Our target was the UPF0235 protein A3I24_02115, from the bacterial candidate phyla. The site was a set of strands and adjoining loops, offering basic, small polar and hydrophobic side chains.

The target sequence: MIIQVKAKPASKEEKIIKISEKEFEVWVKESPIQGRANMAIIKALADYFKVPSSAVRIISGYTSRLKVLSIEGK

The starting binder, an antibody Fv: VH: QVQLVQSGAEVKKPGASVKVSCKASGYNVNDLVIHWVRQAPGQGLEWMGYITVNVGVTKYNEKFKGKATMTSDTSASTAYMELSSLRSDDTAVYYCARRGDDSDALAYWGQGTTVTVSS VL: DIVMTQSPSTLSASVGDRVTITCKASQSIDDDLAWYQQKPGKAPKLLISDASNLASGVPSRFSGSGSGTEFTLTISSLQPDDFATYFCQQDYGFPSTFGQGTKLEIK

The predicted pose of the binder on its target:
């Protein structure tokens, strides 16, 4: 499954907002520096979709708040 | 070094279509999101949507759904926007733009493509 | 849609003046606000990101402040090169929207 994510790094809170079946907003406390926010986004989505973190990959927008991810097994 | 180069000006008749290109250089194509922004004569800026160039995933401002179609060619690091069923009020400058290294604000802009629709 | 309202629409000022341009959002946008400068026939140029972060290569006389619904762009000592139109943009909500613009003119 391919999803679009608008990332909100360095937030005061952590949450996932479902905008549509394939569109999400993901808030993480980690800063965007050196991929920290990306790792937190992957973990949060893995927990949300109940898959291993290895099943969640950023396929576009690695340095952007506008990301595309693949979720394997969905 | 980072550069967005757009196709040249177009003059079209009502009912025609036009395809504007935006070639990016100095980027990793796997991290390239191209935004499209419209500016009608004497008017402000309107965000039209974006395309993720390497995968072709799009998001449109609802105002432009059915009018604009965004596509990409990953091997050419190029985004395209086609405007269909042109009307005189589609006359505008169309910009492509990309985020900077430090934020998602639009730090890099193409030179703009003027589309004129006249009978 | 989140409406961005700039004030004033037109501002007349002299070289050396301190000028302030305001942008008001119809709802909170946290700090997801950018400022752009545009000269006739040219693409917009990014000045400020995330309400207050000066973009690379932009002179330090430009500054931004605010959060939530009210934001300001300040030019501390106006230079001849600063006569242009200024736009704010929010990227908090969908769709992203711009203010209507503020034209800064020589007095």
């Amino acid at each position: 499954m391919i999803i679009q994510v608008k990332a909100k790094p360095a937030s005061k809170e952590e949450k996932i907002i479902k905008i549509s079946e394939k569109e999400f907003e993901v808030w993480v406390k980690e800063s965007p520096i050196q991929g920290r926010a990306n790792m937190a986004i992957i973990k949060a989505l893995a927990d949300y979709f109940k898959v291993p973190s290895s099943a969640v990959r950023i396929i576009s927008g690695y340095t952007s708040r506008l990301k595309v991810l693949s979720i394997e097994g969905k | 070094q980072v550069q967005l180069v757009q196709s040249g000006a177009e003059v079209k008749k009502p009912g025609a279509s036009v395809k504007v290109s935006c070639k990016a250089s100095g980027y990793n194509v796997n991290d390239l999101v191209i935004h499209w922004v419209r500016q009608a004569p004497g008017q402000g800026l309107e965000w039209m949507g974006y395309i993720t160039v390497n995968v072709g995933v799009t998001k449109y401002n609802e105002k432009f759904k059915g009018k604009a179609t965004m596509t990409s060619d990953t091997s050419a690091s190029t985004a395209y926007m086609e405007l269909s069923s042109l009307r005189s009020d589609d006359t505008a400058v169309y910009y492509c733009a990309r985020r900077g290294d430090d934020s998602d604000a639009l730090a890099y802009w193409g030179q703009g493509t003027t589309v004129t629709v006249s009978s | 849609d989140i409406v961005m309202t700039q004030s004033p629409s037109t501002l007349s000022a002299s070289v050396g003046d301190r000028v302030t341009i305001t942008c008001k959002a119809s709802q909170s946008i946290d700090d997801d606000l950018a400022w752009y400068q545009q000269k006739p026939g040219k693409a917009p140029k990014l000045l400020i990101s995330d309400a207050s972060n000066l973009a690379s290569g932009v002179p330090s006389r430009f500054s931004g402040s605010g959060s939530g619904t009210e934001f300001t762009l300040t030019i501390s000592s106006l230079q001849p090169d600063d006569f242009a139109t200024y736009f704010c943009q929010q990227d908090y909500g969908f769709p992203s929207t711009f203010g209507q613009g503020t034209k800064l003119e020589i007095k």

The structures and binding effects I will describe, however plausible, were all computed rather than measured. Numbering runs sequentially along each chain, and binder residues are labelled VH or VL.

## Step 1: VH 33

For VH valine 33 to asparagine, predicted binding was far higher than at the start. The valine had only grazed target Leu66, and the asparagine merely brushed Leu66 and Ser60. Elsewhere, VL Tyr92 and Phe94 settled against target Lys8 and Leu66, while VH Asp31 lost hydrogen bonds. The benefit may therefore have been indirect. This variant became the current lead.

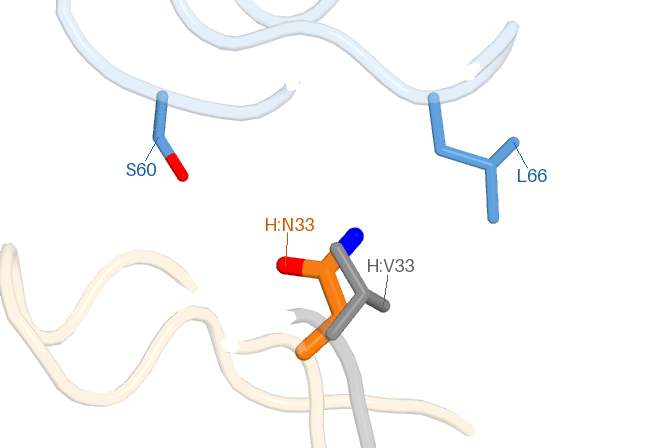
VH valine 33 to asparagine, with the old side chain gray, the new one orange, and target Ser60 and Leu66 blue. The close-ups each come from a single predicted structure, whose polar contacts are dashed; the text counts only contacts that most of the models share.

## Step 2: VH 57 and VL 94

VH valine 57 to glutamine, with VL phenylalanine 94 to glutamine, had a strongly unfavorable predicted effect. The valine had rested against target Gln4 and Val68, the phenylalanine against Lys6 and Leu66. The variant could not be placed reliably, so lost hydrophobic packing was only a possible cause.

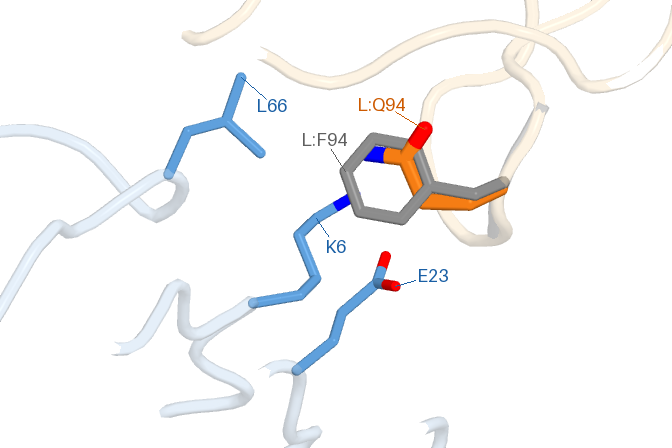
VL phenylalanine 94 to glutamine, laid onto the earlier pose near target Lys6, Glu23 and Leu66.

## Step 3: VH 104

The complex bearing VH aspartate 104 to glycine was predicted to be far looser than with the current lead. This CDR-H3 aspartate had hydrogen-bonded to target Ser64 and formed a salt bridge with Arg65. No dependable binding mode emerged, perhaps because glycine removed a polar side chain and made the loop more flexible.

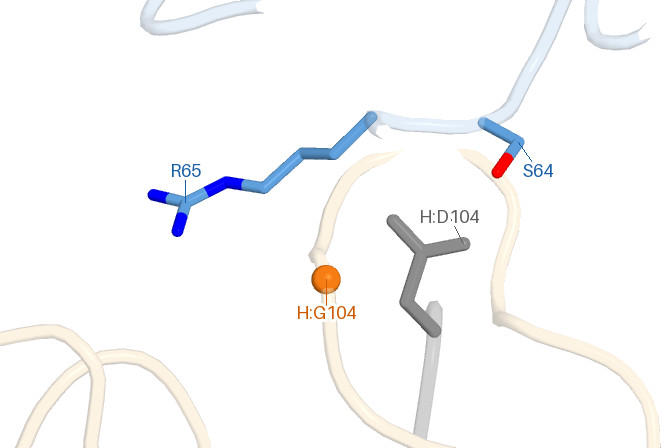
VH aspartate 104 to glycine, beside target Ser64 and Arg65.

## Step 4: VH 52

For VH threonine 52 to tyrosine, computed binding held about steady. The threonine, in CDR-H2, had leaned on target Val68. The tyrosine also reached target Ser60 and Leu66, and hydrogen-bonded to the backbone of Leu66 and Lys67. Extra contacts brought no evident advantage, and the current lead stayed.

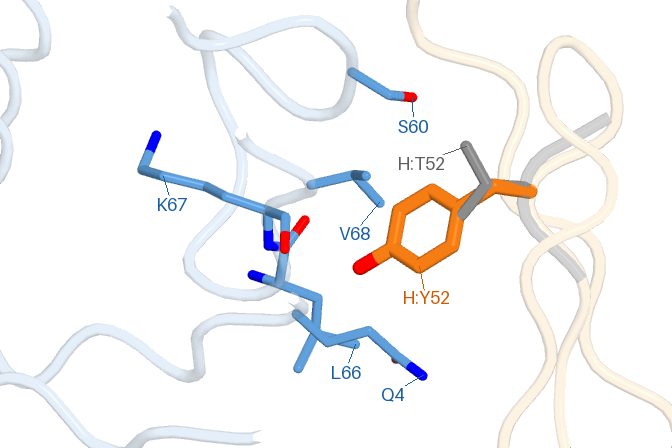
VH threonine 52 to tyrosine, among target Ser60, Leu66, Lys67 and Val68.

## Step 5: VH 57 and 104

VH valine 57 to alanine, together with VH aspartate 104 to serine, was modelled as very unfavorable for binding. Both mutations shortened side chains, the first facing target Gln4 and Val68, the second Ser64 and Arg65. There was no trustworthy structure to inspect, and the pairing left their effects inseparable.

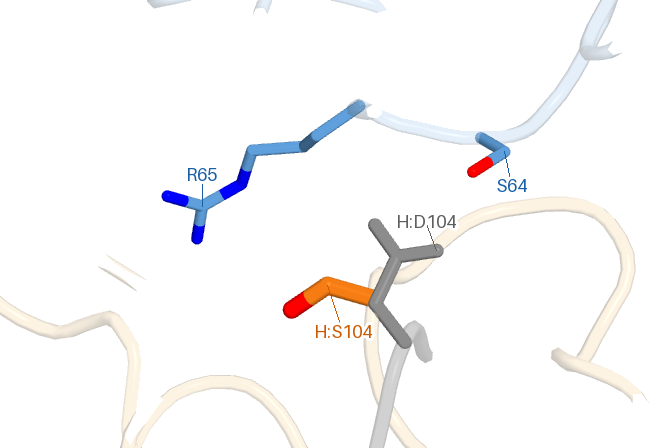
VH aspartate 104 to serine, near target Ser64 and Arg65.

## Step 6: VL 50

With VL aspartate 50 to tryptophan, the complex was expected to be looser than with the current lead. A salt bridge from CDR-L2 to target Arg65 gave way to simple packing, and VH Arg99 lost its hold on target Thr63 and Ser64. The target arginine seemed better served by an opposite charge than by a bulky ring.

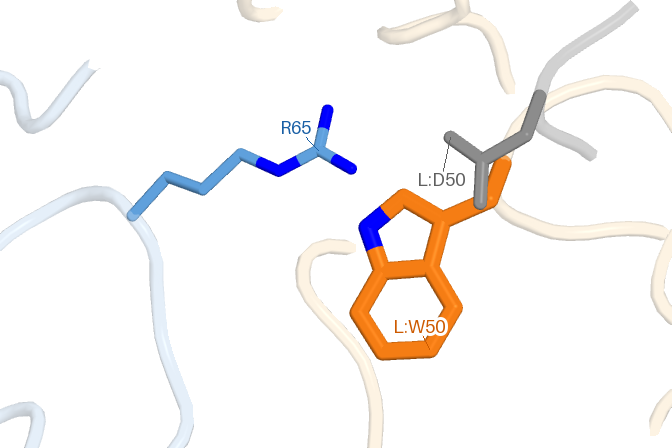
VL aspartate 50 to tryptophan, next to target Arg65.

## Step 7: VL 32 and 92

For VL aspartate 32 to glutamate plus VL tyrosine 92 to phenylalanine, predicted binding was higher. The aspartate had paired with target Arg65; the longer glutamate lay against that arginine and formed salt bridges with Lys6 and Lys8. The phenylalanine kept the tyrosine's backbone hydrogen bonds to those lysines and added packing against target Trp27. Either mutation could have helped, and both entered the current lead.

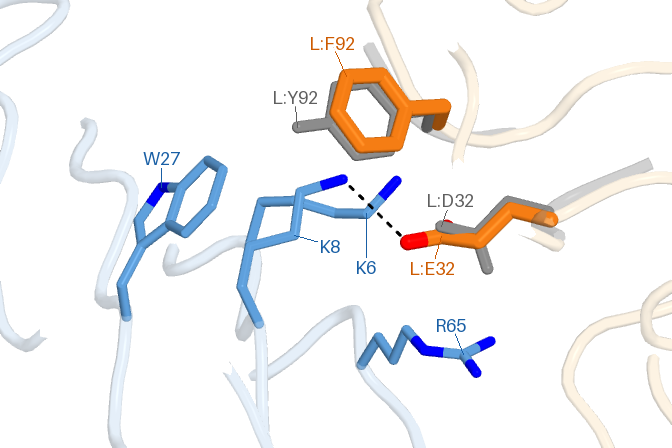
VL aspartate 32 to glutamate and tyrosine 92 to phenylalanine, with target Lys6, Lys8, Trp27 and Arg65.

## Step 8: VH 30 and 104

VH asparagine 30 to threonine, with VH aspartate 104 to histidine, had a sharply unfavorable computed effect. The asparagine had only skimmed target Ser60, whereas the aspartate had engaged Ser64 and Arg65. That made the bulkier histidine the likelier cause, but it was not tested alone, and the variant's placement was uncertain.

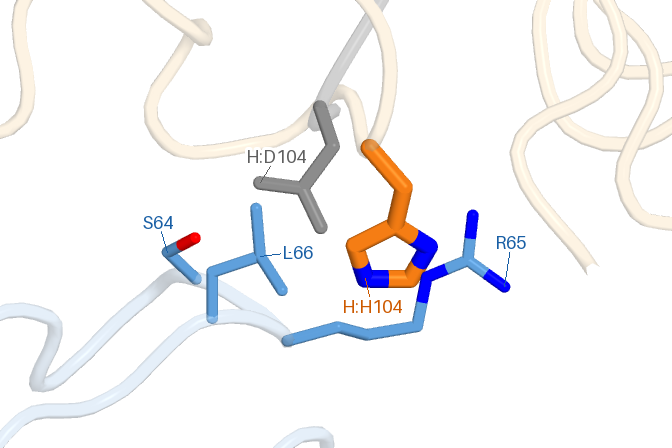
VH aspartate 104 to histidine, by target Ser64, Arg65 and Leu66.

## Step 9: VH 31 and 33

The complex carrying VH aspartate 31 to lysine and VH asparagine 33 to tyrosine was predicted to be much looser. The aspartate's hydrogen bond to the backbone of target Gly61 disappeared, and the lysine scarcely reached Ser60. The tyrosine replaced glancing contacts with packing against target Ser60, Gly61 and Leu66, plus hydrogen bonds to the target backbone. Added positive charge near a basic site may have outweighed those gains.

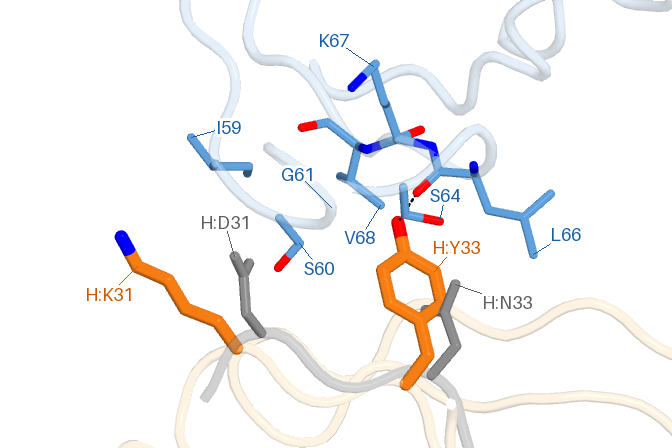
VH aspartate 31 to lysine and asparagine 33 to tyrosine, with target Ser60, Gly61, Leu66 and Lys67.

## Step 10: VH 31 and 58

For VH aspartate 31 to threonine with VH threonine 58 to isoleucine, modelled binding was far lower. VH position 31 traded its hydrogen bond to target Gly61 for packing against Ser60, and VH position 58 lost its backbone bond to target Gln4. The binder shifted, parting VH Asn54 from target Ser60 and VH Val55 from target Ile59, which suggested a broader loss of fit.

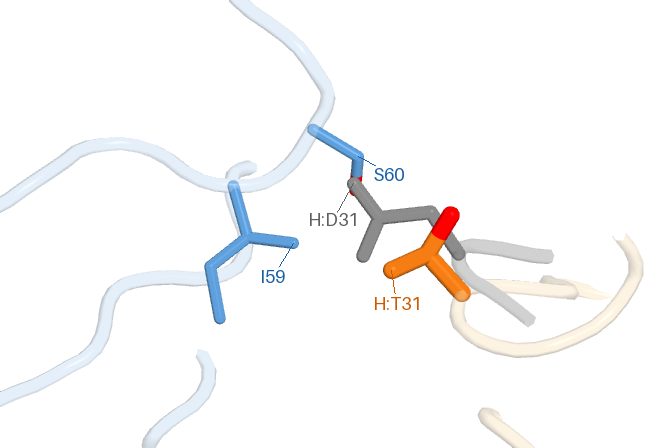
VH aspartate 31 to threonine near target Ile59 and Ser60, with the old binder laid onto the new pose.

## Step 11: VH 99

VH arginine 99 to glutamate had a favorable predicted effect on binding. The arginine, in CDR-H3, had bonded to the backbone of target Thr63 and rested on Ser64. The glutamate hydrogen-bonded to that serine, as VH Asn33 now did too. Reversing the charge plausibly suited a surface bearing target Lys6 and Arg65. The mutation joined the current lead.

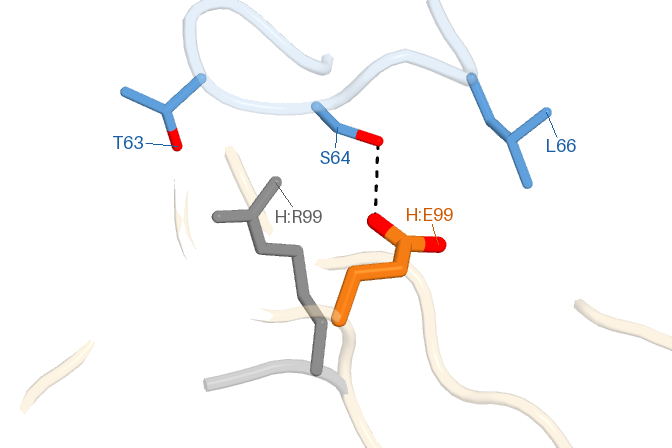
VH arginine 99 to glutamate, beside target Thr63, Ser64 and Leu66.

## Step 12: VH 52 and 55

With VH threonine 52 to valine and VH valine 55 to isoleucine, the complex was expected to be far looser. Both positions kept their target partners, Val68 for the first and Ile59 and Val68 for the second, so local contacts did not explain the drop. Elsewhere, backbone hydrogen bonds from VH Thr58 to target Gln4 and VL Phe92 to target Lys8 were lost.

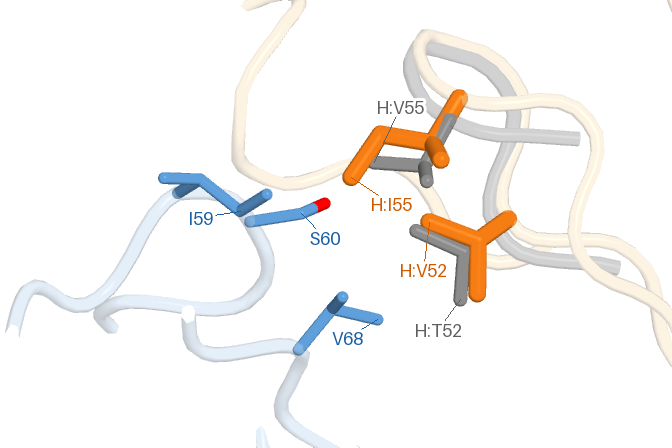
VH threonine 52 to valine and valine 55 to isoleucine, with target Ile59, Ser60 and Val68.

## Step 13: VH 99 and 104

For VH glutamate 99 to tryptophan plus VH aspartate 104 to valine, computed binding was much lower. The glutamate's hydrogen bond to target Ser64 vanished, as did the salt bridge that the aspartate by then made with target Lys6. Both replacements lay against target Arg65, and the tryptophan also met Lys6 and Leu66. Hydrophobic contact appeared a poor substitute for polar pairing here.

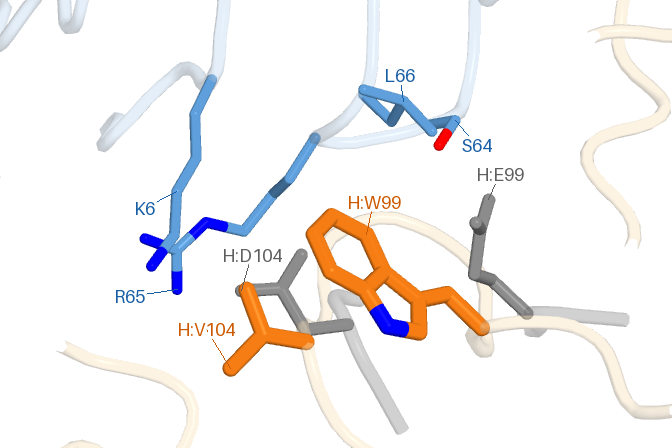
VH glutamate 99 to tryptophan and aspartate 104 to valine, among target Lys6, Ser64, Arg65 and Leu66.

## Step 14: VH 31

VH aspartate 31 to leucine was predicted to be strongly unfavorable. In the current lead, this CDR-H1 aspartate nestled against target Gly61, Tyr62 and Thr63, hydrogen-bonding to that loop's backbone and to the threonine's side chain. Leucine could offer no such bonds and hardly touched target Ser60. Made alone, this mutation suggested that losing the aspartate had also mattered in the earlier pairs.

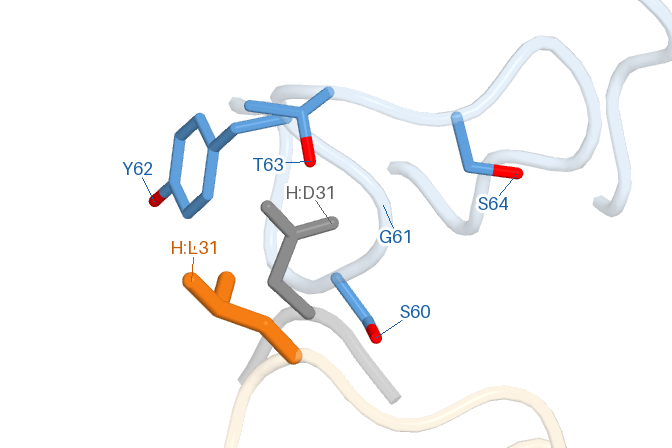
VH aspartate 31 to leucine, alongside target Ser60 through Ser64.

## Step 15: VH 104

The complex bearing VH aspartate 104 to asparagine was predicted to be about as tight as with the current lead, which was kept. The salt bridge to target Lys6 went, but packing against Arg65 remained. With VH Glu99 present, at least, size and polarity seemed to matter more here than charge.

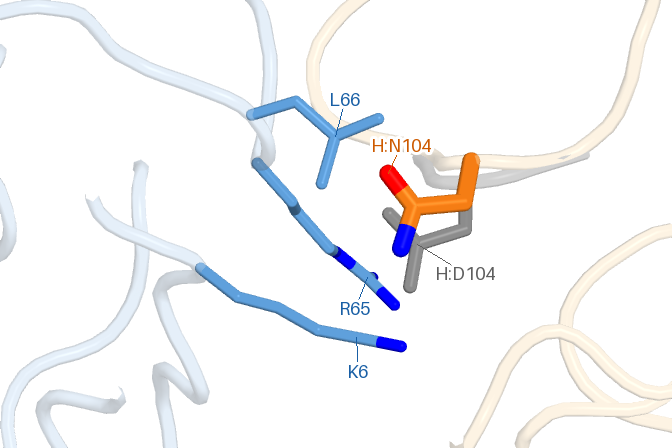
VH aspartate 104 to asparagine, near target Lys6, Arg65 and Leu66.

## What the predictions favored

The best design came from step 11 and was predicted to bind far better than the start. It carried VH Asn33 and Glu99, with VL Glu32 and Phe92.

Its sequence: VH: QVQLVQSGAEVKKPGASVKVSCKASGYNVNDLNIHWVRQAPGQGLEWMGYITVNVGVTKYNEKFKGKATMTSDTSASTAYMELSSLRSDDTAVYYCAREGDDSDALAYWGQGTTVTVSS VL: DIVMTQSPSTLSASVGDRVTITCKASQSIDDELAWYQQKPGKAPKLLISDASNLASGVPSRFSGSGSGTEFTLTISSLQPDDFATYFCQQDFGFPSTFGQGTKLEIK

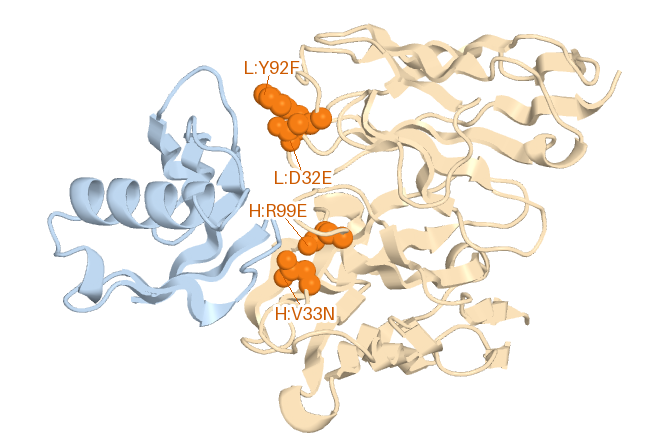
The whole final complex, with the target pale blue, the binder pale orange, and side chains that differ from the start as orange spheres.

So what did this target want? The predictions favored acidic side chains around its basic patch: VL Glu32 at target Lys6 and Lys8, VL Asp50 at target Arg65, and VH Glu99 at neighboring target Ser64. They favored compact polar residues along the target's loop: aspartate at VH 31, asparagine at VH 33, and either at VH 104. Across the strands, the preferred design used modest side chains at VH 52, 55 and 57 and aromatic rings at VL 92 and 94, though that evidence came mostly from paired mutations, and tyrosine was tolerated at VH 52.

The predictions argued against leucine at VH 31, glycine at VH 104 and tryptophan at VL 50, and against combining valine at VH 52 with isoleucine at VH 55. Above all, they discouraged trading a well-placed polar group for hydrophobic bulk.